Researcher: The target is a peptidase S24/S26A/S26B/S26C domain-containing protein from Erythrobacteraceae.

Target sequence: MIGYKIAMIRDKSMEPRLPKGSLVLFKSKVRPKRGDTVLALHPEIGKVVQRVTAVGRKGGVHLSAECKRGDEAQSVGRVEPADVLGVMVRRLV

Starting nanobody, numbered sequentially along the chain: QVQLQESGGGLEQAGDSLRLSCAASGLTISTYDMGWFRQAPGKEREFVAYITASDGSTYYTNSVKGRFTISRDNAKNTVYLQMNSLKPEDTAVYYCARFEYDPGVAVAGDDSYWGQGTQVTVSS

Backbone model:
Amino acid sequence: MIGYKIAMIRDKSMEPRLPKGSLVLFKSKVRPKRGDTVLALHPEIGKVVQRVTAVGRKGGVHLSAECKRGDEAQSVGRVEPADVLGVMVRRLV
Amino acid sequence: QVQLQESGGGLEQAGDSLRLSCAASGLTISTYDMGWFRQAPGKEREFVAYITASDGSTYYTNSVKGRFTISRDNAKNTVYLQMNSLKPEDTAVYYCARFEYDPGVAVAGDDSYWGQGTQVTVSS
């Protein structure tokens, strides 16, 4: 699948919208905007799916989990634009 | 060198059953989430079935639920897709893929390991 990535959500960070077991299609090489759901690479955690809350003046992309149970769901914070691997197109399952 | 090899495709009539196999070499399938995808002529590759490494939970696209079953045999390092009650709409090249594990997500994409595919043709 050229230009796309597919991800299975394996945690509760994006509940209720993207519960564990959601299979989601992401398009690569798309510039993220506030409100987008993105697949991103965090240097310590690895690949994550979170929502863009802001894009900074130097292009930094700020991410947050959507779940209301903050103790178990960590917003990963800021990633570099190059570490945004894809922007959500649609949920497949 | 990682390789996935699909086999078992063929020409079937509607209502028939067929089992596809995906033999892996260079990786141990028990440590990876695995999936089946298909691509009909002129269409984008679509998700069919998924099986987790952790507990063997399975997930299916709606059009195949109740008809298709994904499974794995760790001793044979092989993933299967049992396809029952075949329909002409199931006509496609079927691909096996490995998902790469991270704690909160498993991902497959351009740089993932895919097989060469096996053709399934279902006539009405």
């Amino acid at each position: 699948m050229i230009g796309y990535k597919i991800a299975m959500i394996r945690d509760k960070s994006m509940e209720p919208r993207l519960p564990k077991g959601s299979l989601v299609l992401f398009k690569s090489k798309v510039r993220p905007k506030r409100g987008d759901t993105v697949l991103a690479l965090h240097p310590e955690i690895g690949k994550v799916v979170q929502r863009v809350t802001a894009v900074g003046r130097k292009g930094g992309v700020h991410l947050s989990a959507e779940c209301k149970r903050g103790d178990e769901a960590q917003s990963v914070g800021r990633v570099e634009p190059a570490d945004v691997l894809g922007v959500m197109v649609r949920r497949l399952v | 060198q990682v390789q996935l090899q699909e086999s078992g495709g063929g020409l079937e009539q509607a209502g028939d059953s067929l089992r596809l196999s995906c033999a892996a070499s260079g990786l141990t399938i028990s440590t990876y989430d695995m999936g089946w995808f298909r691509q009909a002529p002129g269409k984008e590759r679509e998700f069919v079935a998924y099986i987790t490494a952790s507990d063997g939970s399975t997930y299916y696209t709606n059009s195949v639920k109740g008809r298709f079953t994904i499974s794995r045999d760790n001793a044979k390092n092989t993933v299967y897709l049992q396809m029952n009650s075949l329909k002409p709409e199931d006509t496609a090249v079927y691909y096996c893929a490995r998902f790469e594990y991270d704690p909160g997500v498993a991902v497959a994409g351009d740089d993932s390991y895919w097989g060469q595919g096996t053709q399934v043709t279902v006539s009405s």

Modeller: Every structure and outcome here is a computed prediction, with no binding measurements behind it.

Researcher: The first round is Y50→I in the binder's CDR2, where tyrosine rests against target M8 and L23. Is binding gained or reduced?

Modeller: Reduced, and sharply, in the prediction. Isoleucine keeps target M8 but loses L23, and binder F99 leaves target I6. The shorter side chain probably cannot span this hydrophobic patch. The starting sequence remains the working design.

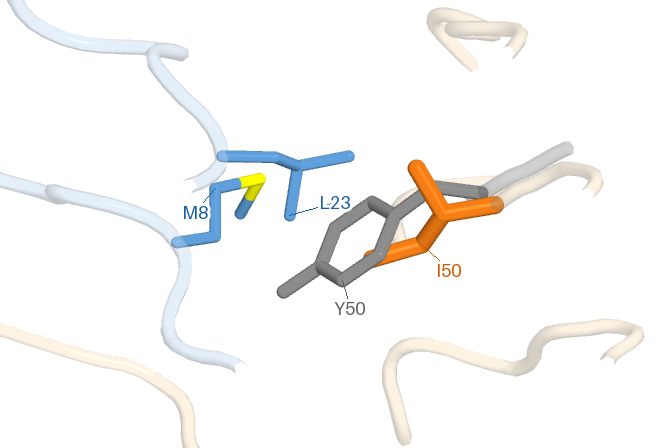
Binder Y50→I beside target M8 and L23, with the old side chain gray, the new one orange and target residues blue. Dashes in these pictures mark polar contacts in a single prediction; the text follows the consensus of the predictions, so the two can differ.

Researcher: In CDR3, binder A106 forms a backbone hydrogen bond with target M8. Would you expect A106→G to loosen the hold?

Modeller: Yes, the predicted hold loosens greatly. The hydrogen bond survives, so the contacts don't explain it. Glycine may leave this stretch too flexible to pair well with the target's strand.

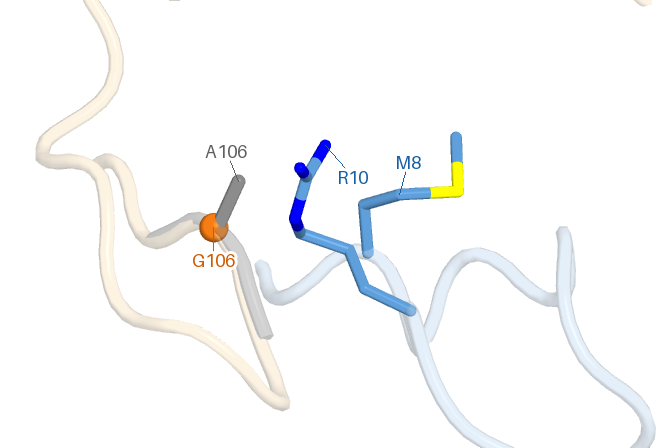
Binder A106→G with target M8 and R10.

Researcher: Binder D110 hydrogen-bonds to the backbone of target G3 and Y4. Would D110→A improve the working design?

Modeller: No, it's a predicted setback. Alanine makes no lasting target contact. Removing the carboxylate may cost both those bonds and some control over the loop's shape.

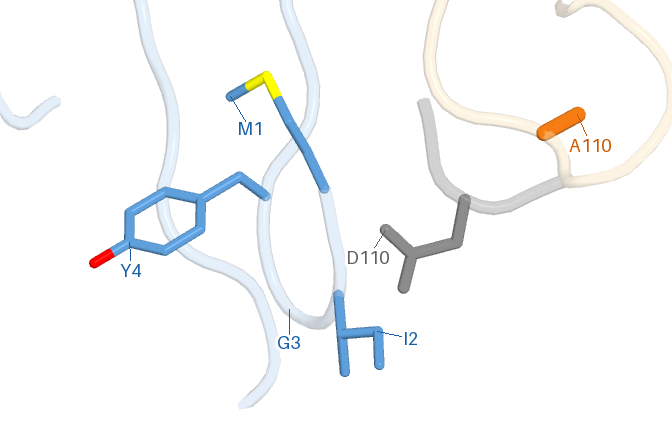
Binder D110→A with target M1, I2, G3 and Y4.

Researcher: Next come G104→N, V105→P and G109→E. Binder G104 pairs with target R10's backbone, V105 lies against target A7 and K47, and G109 grazes target Y4 and K5. Is binding unchanged?

Modeller: No, predicted binding falls steeply. The binder cannot be placed reliably, so there are no new contacts to read. Proline is a suspect because it restricts the backbone, but this round cannot separate the edits.

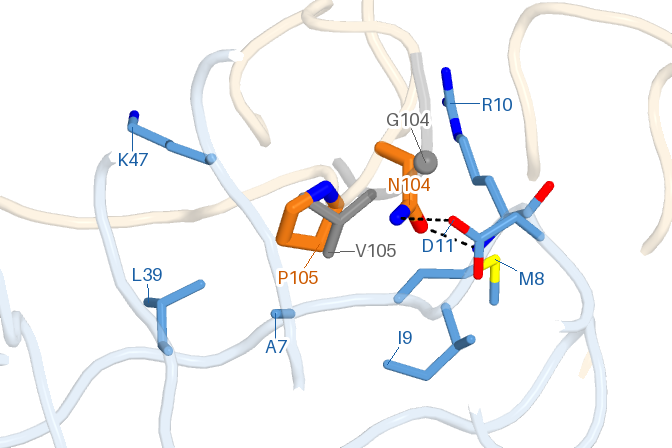
Binder V105→P and G104→N with target residues including A7, R10 and K47.

Researcher: Now G104→N and G109→E replace the same glycines, alongside D111→K, where the binder's aspartate forms a salt bridge with target K5. Is binding gained or reduced?

Modeller: Gained, by prediction, and this becomes the working design. Binder N104 pairs with the backbone of target R10 and D11 and also bonds to that of K47. Binder E109 forms salt bridges with target K5 and K47, plus a backbone hydrogen bond to K5, while binder K111 only brushes target I2. An acid may serve these lysines better from 109 than from 111, though no edit can take sole credit.

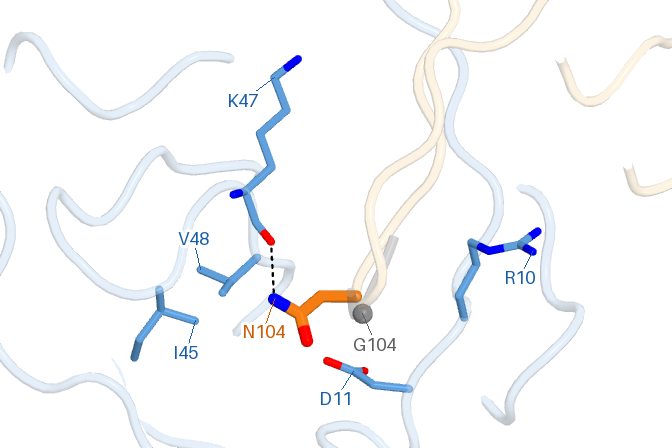
Binder G104→N with target R10, D11, I45, K47 and V48.

Researcher: Would I29→F, A106→G and D110→A loosen the hold? Binder A106 pairs with target M8, while I29 and, in this design, D110 have no stable target contact.

Modeller: Yes, the modelled hold is far looser. The binder shifts: its G106 pairs with target R10 and D11, its A110 pairs with target I6, and its F29 stays out of contact. Binder F37, Y50 and Y59 lose hydrophobic contacts. The loop seems to have slipped along the target's strand.

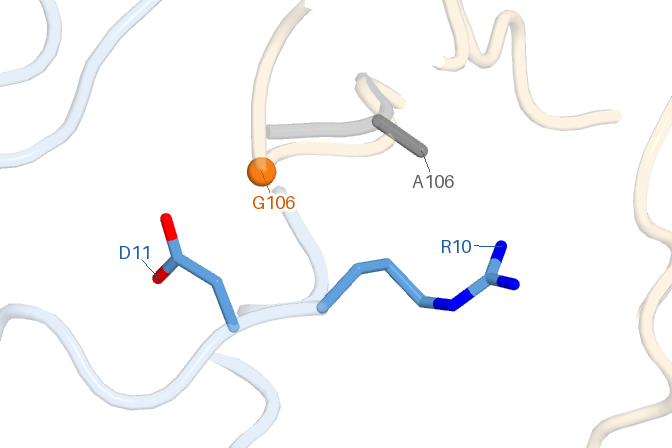
Binder A106→G near target R10 and D11, with the old binder laid onto the new pose.

Researcher: Binder Y101 leans on target R10. Would switching to Y101→H be an improvement?

Modeller: No, it's predicted to be a lateral change, so tyrosine stays. Histidine only skims target R10, which suggests that this ring contact contributes little.

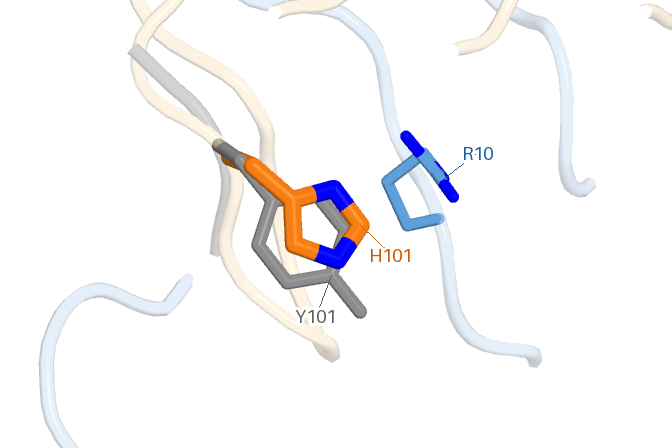
Binder Y101→H with target R10.

Researcher: Do A106→S, A108→L and E109→N leave binding unchanged? Those alanines pair with the backbone of target M8 and I6, and the glutamate bridges target K5 and K47.

Modeller: No, computed binding goes down. Both backbone pairings persist and leucine adds contact with target I6, but binder N109 hardly reaches target K5. The lost salt bridges are a plausible cause, though the other edits may contribute.

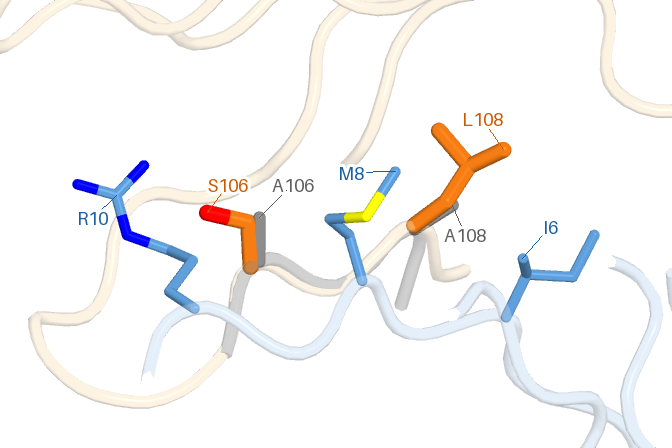
Binder A106→S and A108→L with target I6, M8 and R10.

Researcher: Binder V105 nestles among target A7, I9, L39, K47, V48 and V49. Is binding gained or reduced with V105→P alone?

Modeller: Greatly reduced in the prediction, and again no dependable pose emerges. Proline lacks an amide hydrogen and fits strands poorly, so it probably distorts the pairing segment while giving up valine's fit in this largely hydrophobic pocket.

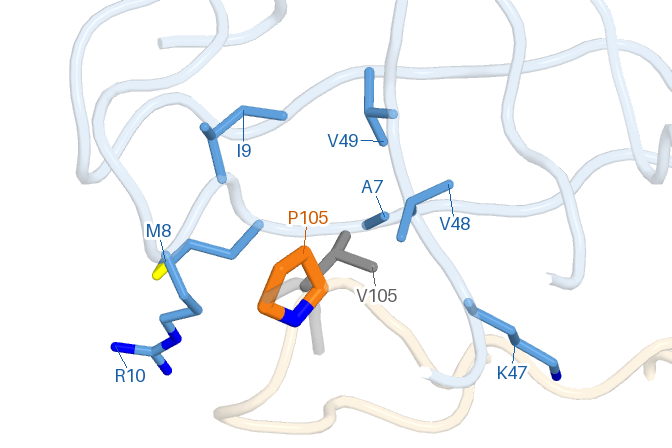
Binder V105→P with target residues including A7, I9, K47 and V49.

Researcher: Would S54→P, Y59→M and Y101→H loosen the hold? Binder S54 grazes target R10, Y59 covers target M8 and G21, and Y101 rests on target R10.

Modeller: No, the expected hold is about the same, and the working design stays. Binder M59 touches target M8 and V93, while P54 and H101 have no persistent target contact. Methionine may be an adequate hydrophobic substitute here.

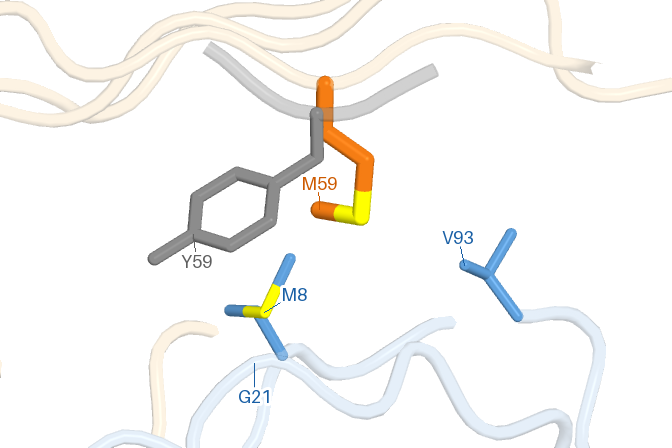
Binder Y59→M with target M8, G21 and V93.

Researcher: Would A106→G alone improve the current working design, where the alanine still pairs with target M8?

Modeller: No, it's a large predicted setback. This time the backbone bond disappears, leaving only glancing contacts, and binder E109 loses its backbone bond to target K5. That again fits glycine making the segment too floppy.

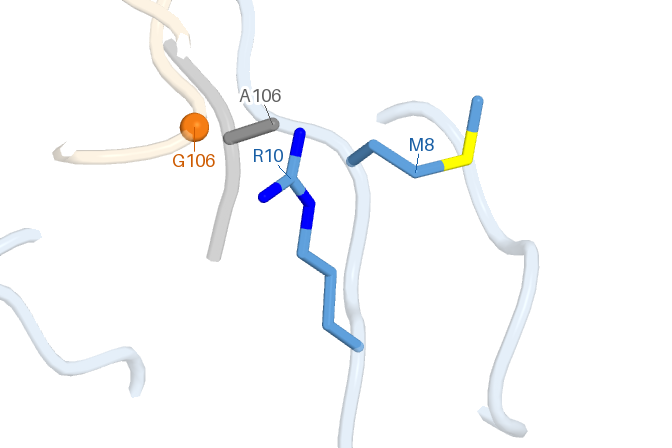
Binder A106→G beside target M8 and R10.

Researcher: Take D33→V, Y50→F and Y59→R. Binder D33, in CDR1, forms a salt bridge with target R10, and the tyrosines cover target M8, L23 and G21. Is binding unchanged?

Modeller: No, predicted binding drops heavily, with no trustworthy placement of the binder. Removing an acid and adding an arginine near target R10 could be electrostatically unfavorable, but the individual effects are unresolved.

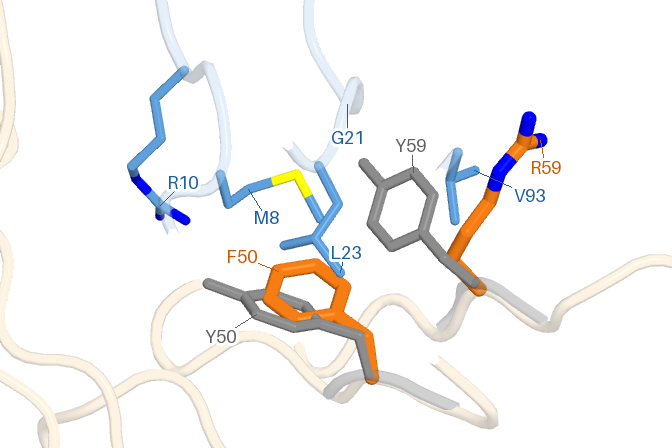
Binder Y59→R and Y50→F laid onto the earlier design's pose, with target M8, R10, G21, L23 and V93.

Researcher: Binder D110 has no regular partner on the target in the working design. Is binding gained or reduced with D110→A alone?

Modeller: Reduced, by a wide predicted margin. Alanine pairs with target I6 and the pose shifts. Despite some new contacts, binder D33 loses its salt bridge to target R10, and binder F47 leaves target L23 and V93. Aspartate may keep the loop aligned, perhaps because its charge disfavors settling against that isoleucine.

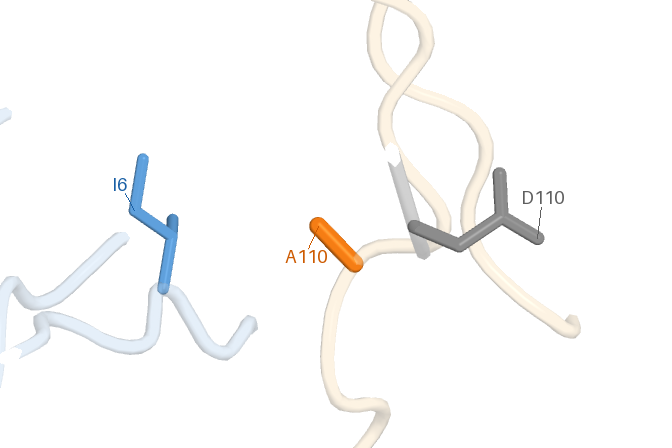
Binder D110→A near target I6, with the old binder laid onto the new pose.

Researcher: Would you expect A106→S, V107→I and D110→S to loosen the hold? Binder A106 pairs with target M8, V107 touches target L39, and D110 lacks a steady partner.

Modeller: Yes, the computed hold loosens a great deal. Binder S106 keeps the pairing, I107 reaches target K5, L39 and K47, and S110 brushes target Y4. Binder E109 loses its backbone bond to target K5. A disturbed loop is possible, but the contacts hardly explain so large a loss.

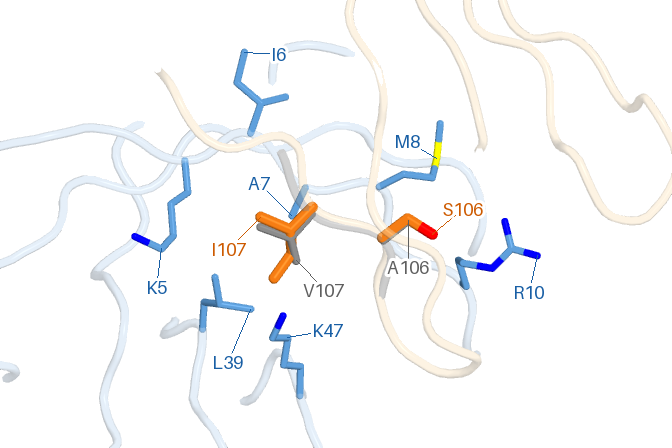
Binder V107→I and A106→S with target residues including K5, M8, L39 and K47.

Researcher: Binder E109 bridges target K5 and K47. Would E109→I give us a better design?

Modeller: No, a setback is predicted. Isoleucine lies against both lysines, but the salt bridges and the backbone hydrogen bond are gone. This single edit suggests that the site rewards negative charge beyond simple contact.

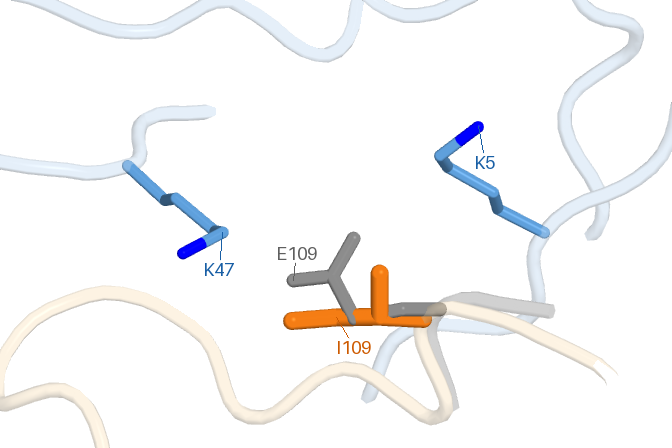
Binder E109→I with target K5 and K47.

Researcher: Next door, binder A108 pairs with the backbone of target I6. Does A108→E leave binding unchanged?

Modeller: No, modelled binding goes far down. Glutamate gains a salt bridge with target K5 but loses the I6 pairing, and binder E109 loses its backbone bond too. An extra charge pair apparently cannot make up for disrupted strand pairing.

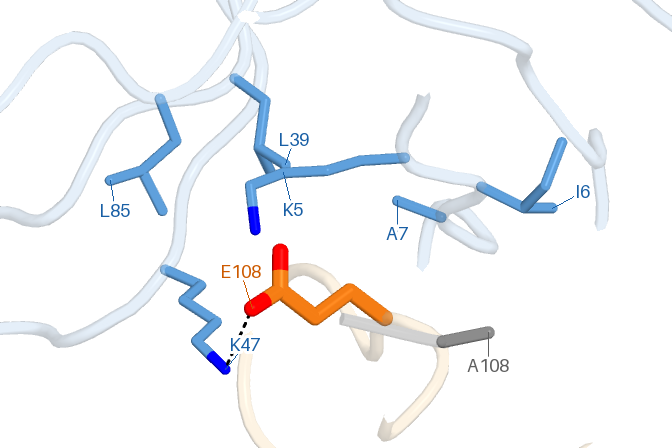
Binder A108→E with target residues including K5, I6 and K47.

Researcher: Is binding gained or reduced with Y50→N, Y59→W and N104→H? The tyrosines cover target M8, L23 and G21, and the asparagine bonds with target R10, D11 and K47.

Modeller: Strongly reduced, as predicted. Binder H104 keeps the backbone pairing and touches target I45 and V48, but binder N50 loses target L23 and W59 loses target M8. Poorer coverage of that patch would echo Y50→I, though none of these edits is isolated.

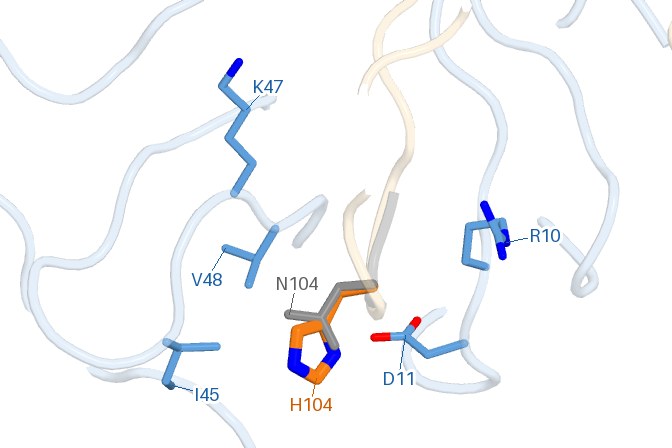
Binder N104→H with target R10, D11, I45, K47 and V48.

Researcher: Binder P103 makes only light contact with target R10 and D11. Would P103→S loosen the hold?

Modeller: No, it tightens the predicted hold, and the edit is kept. Serine settles against target I45 and G46, binder D102 gains target G46, and binder T52 gains target R10, although binder N104 gives up its bonds to the backbone of target D11 and K47. Releasing proline's constraint may let the turn fit more closely.

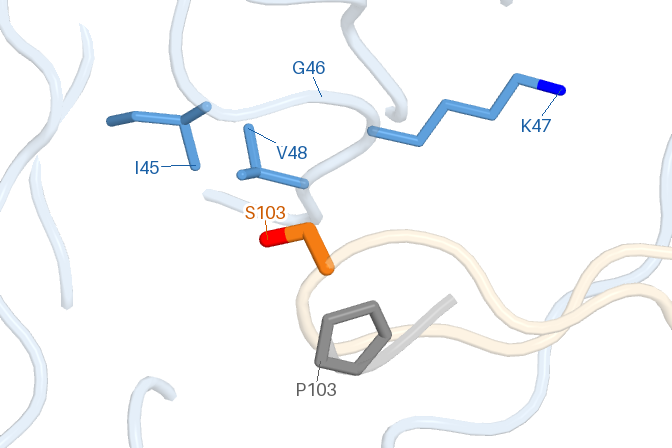
Binder P103→S with target I45, G46, K47 and V48.

Researcher: Which design comes out best overall?

Modeller: The one carrying P103→S, G104→N, G109→E and D111→K. It is predicted to bind far better than the start, with a confidently modelled interface.

Its sequence: QVQLQESGGGLEQAGDSLRLSCAASGLTISTYDMGWFRQAPGKEREFVAYITASDGSTYYTNSVKGRFTISRDNAKNTVYLQMNSLKPEDTAVYYCARFEYDSNVAVAEDKSYWGQGTQVTVSS

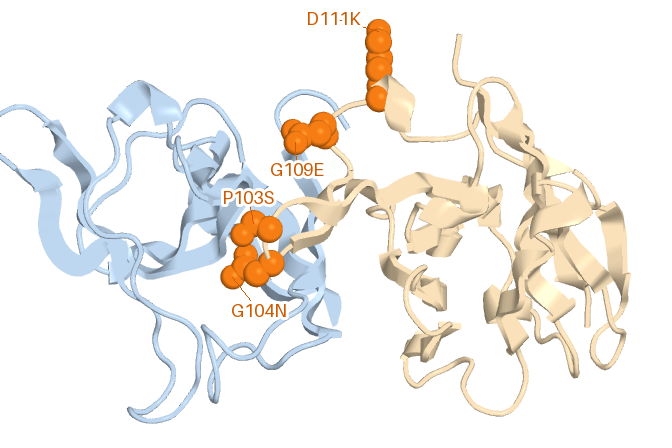
The final complex, with the target pale blue, the binder pale orange and side chains that differ from the start as orange spheres.

Researcher: What does this target want from a binder?

Modeller: The predictions favor a CDR3 that pairs like a strand, with binder positions 104, 106 and 108 bonding to the backbone of target R10, M8 and I6. Along it, they favor alanine at 106 and 108, valine at 105 against target K47, V48 and V49, and an acid at 109 between target K5 and K47. Serine is preferred to proline at binder 103, and aspartate at 110 matters even without a steady contact. Binder N104 and K111 belong to the best design, but their separate value is unknown.

Around that loop, the favored design covers target I6, M8 and L23 with binder F37, F47, Y50, Y59 and F99, and offers binder D33 to target R10. Binder position 101 tolerates histidine, and 54 and 59 appear to allow some change. The predictions disfavor proline at binder 105, glycine at 106, glutamate at 108, alanine at 110, isoleucine at 50 and loss of the charge at 109.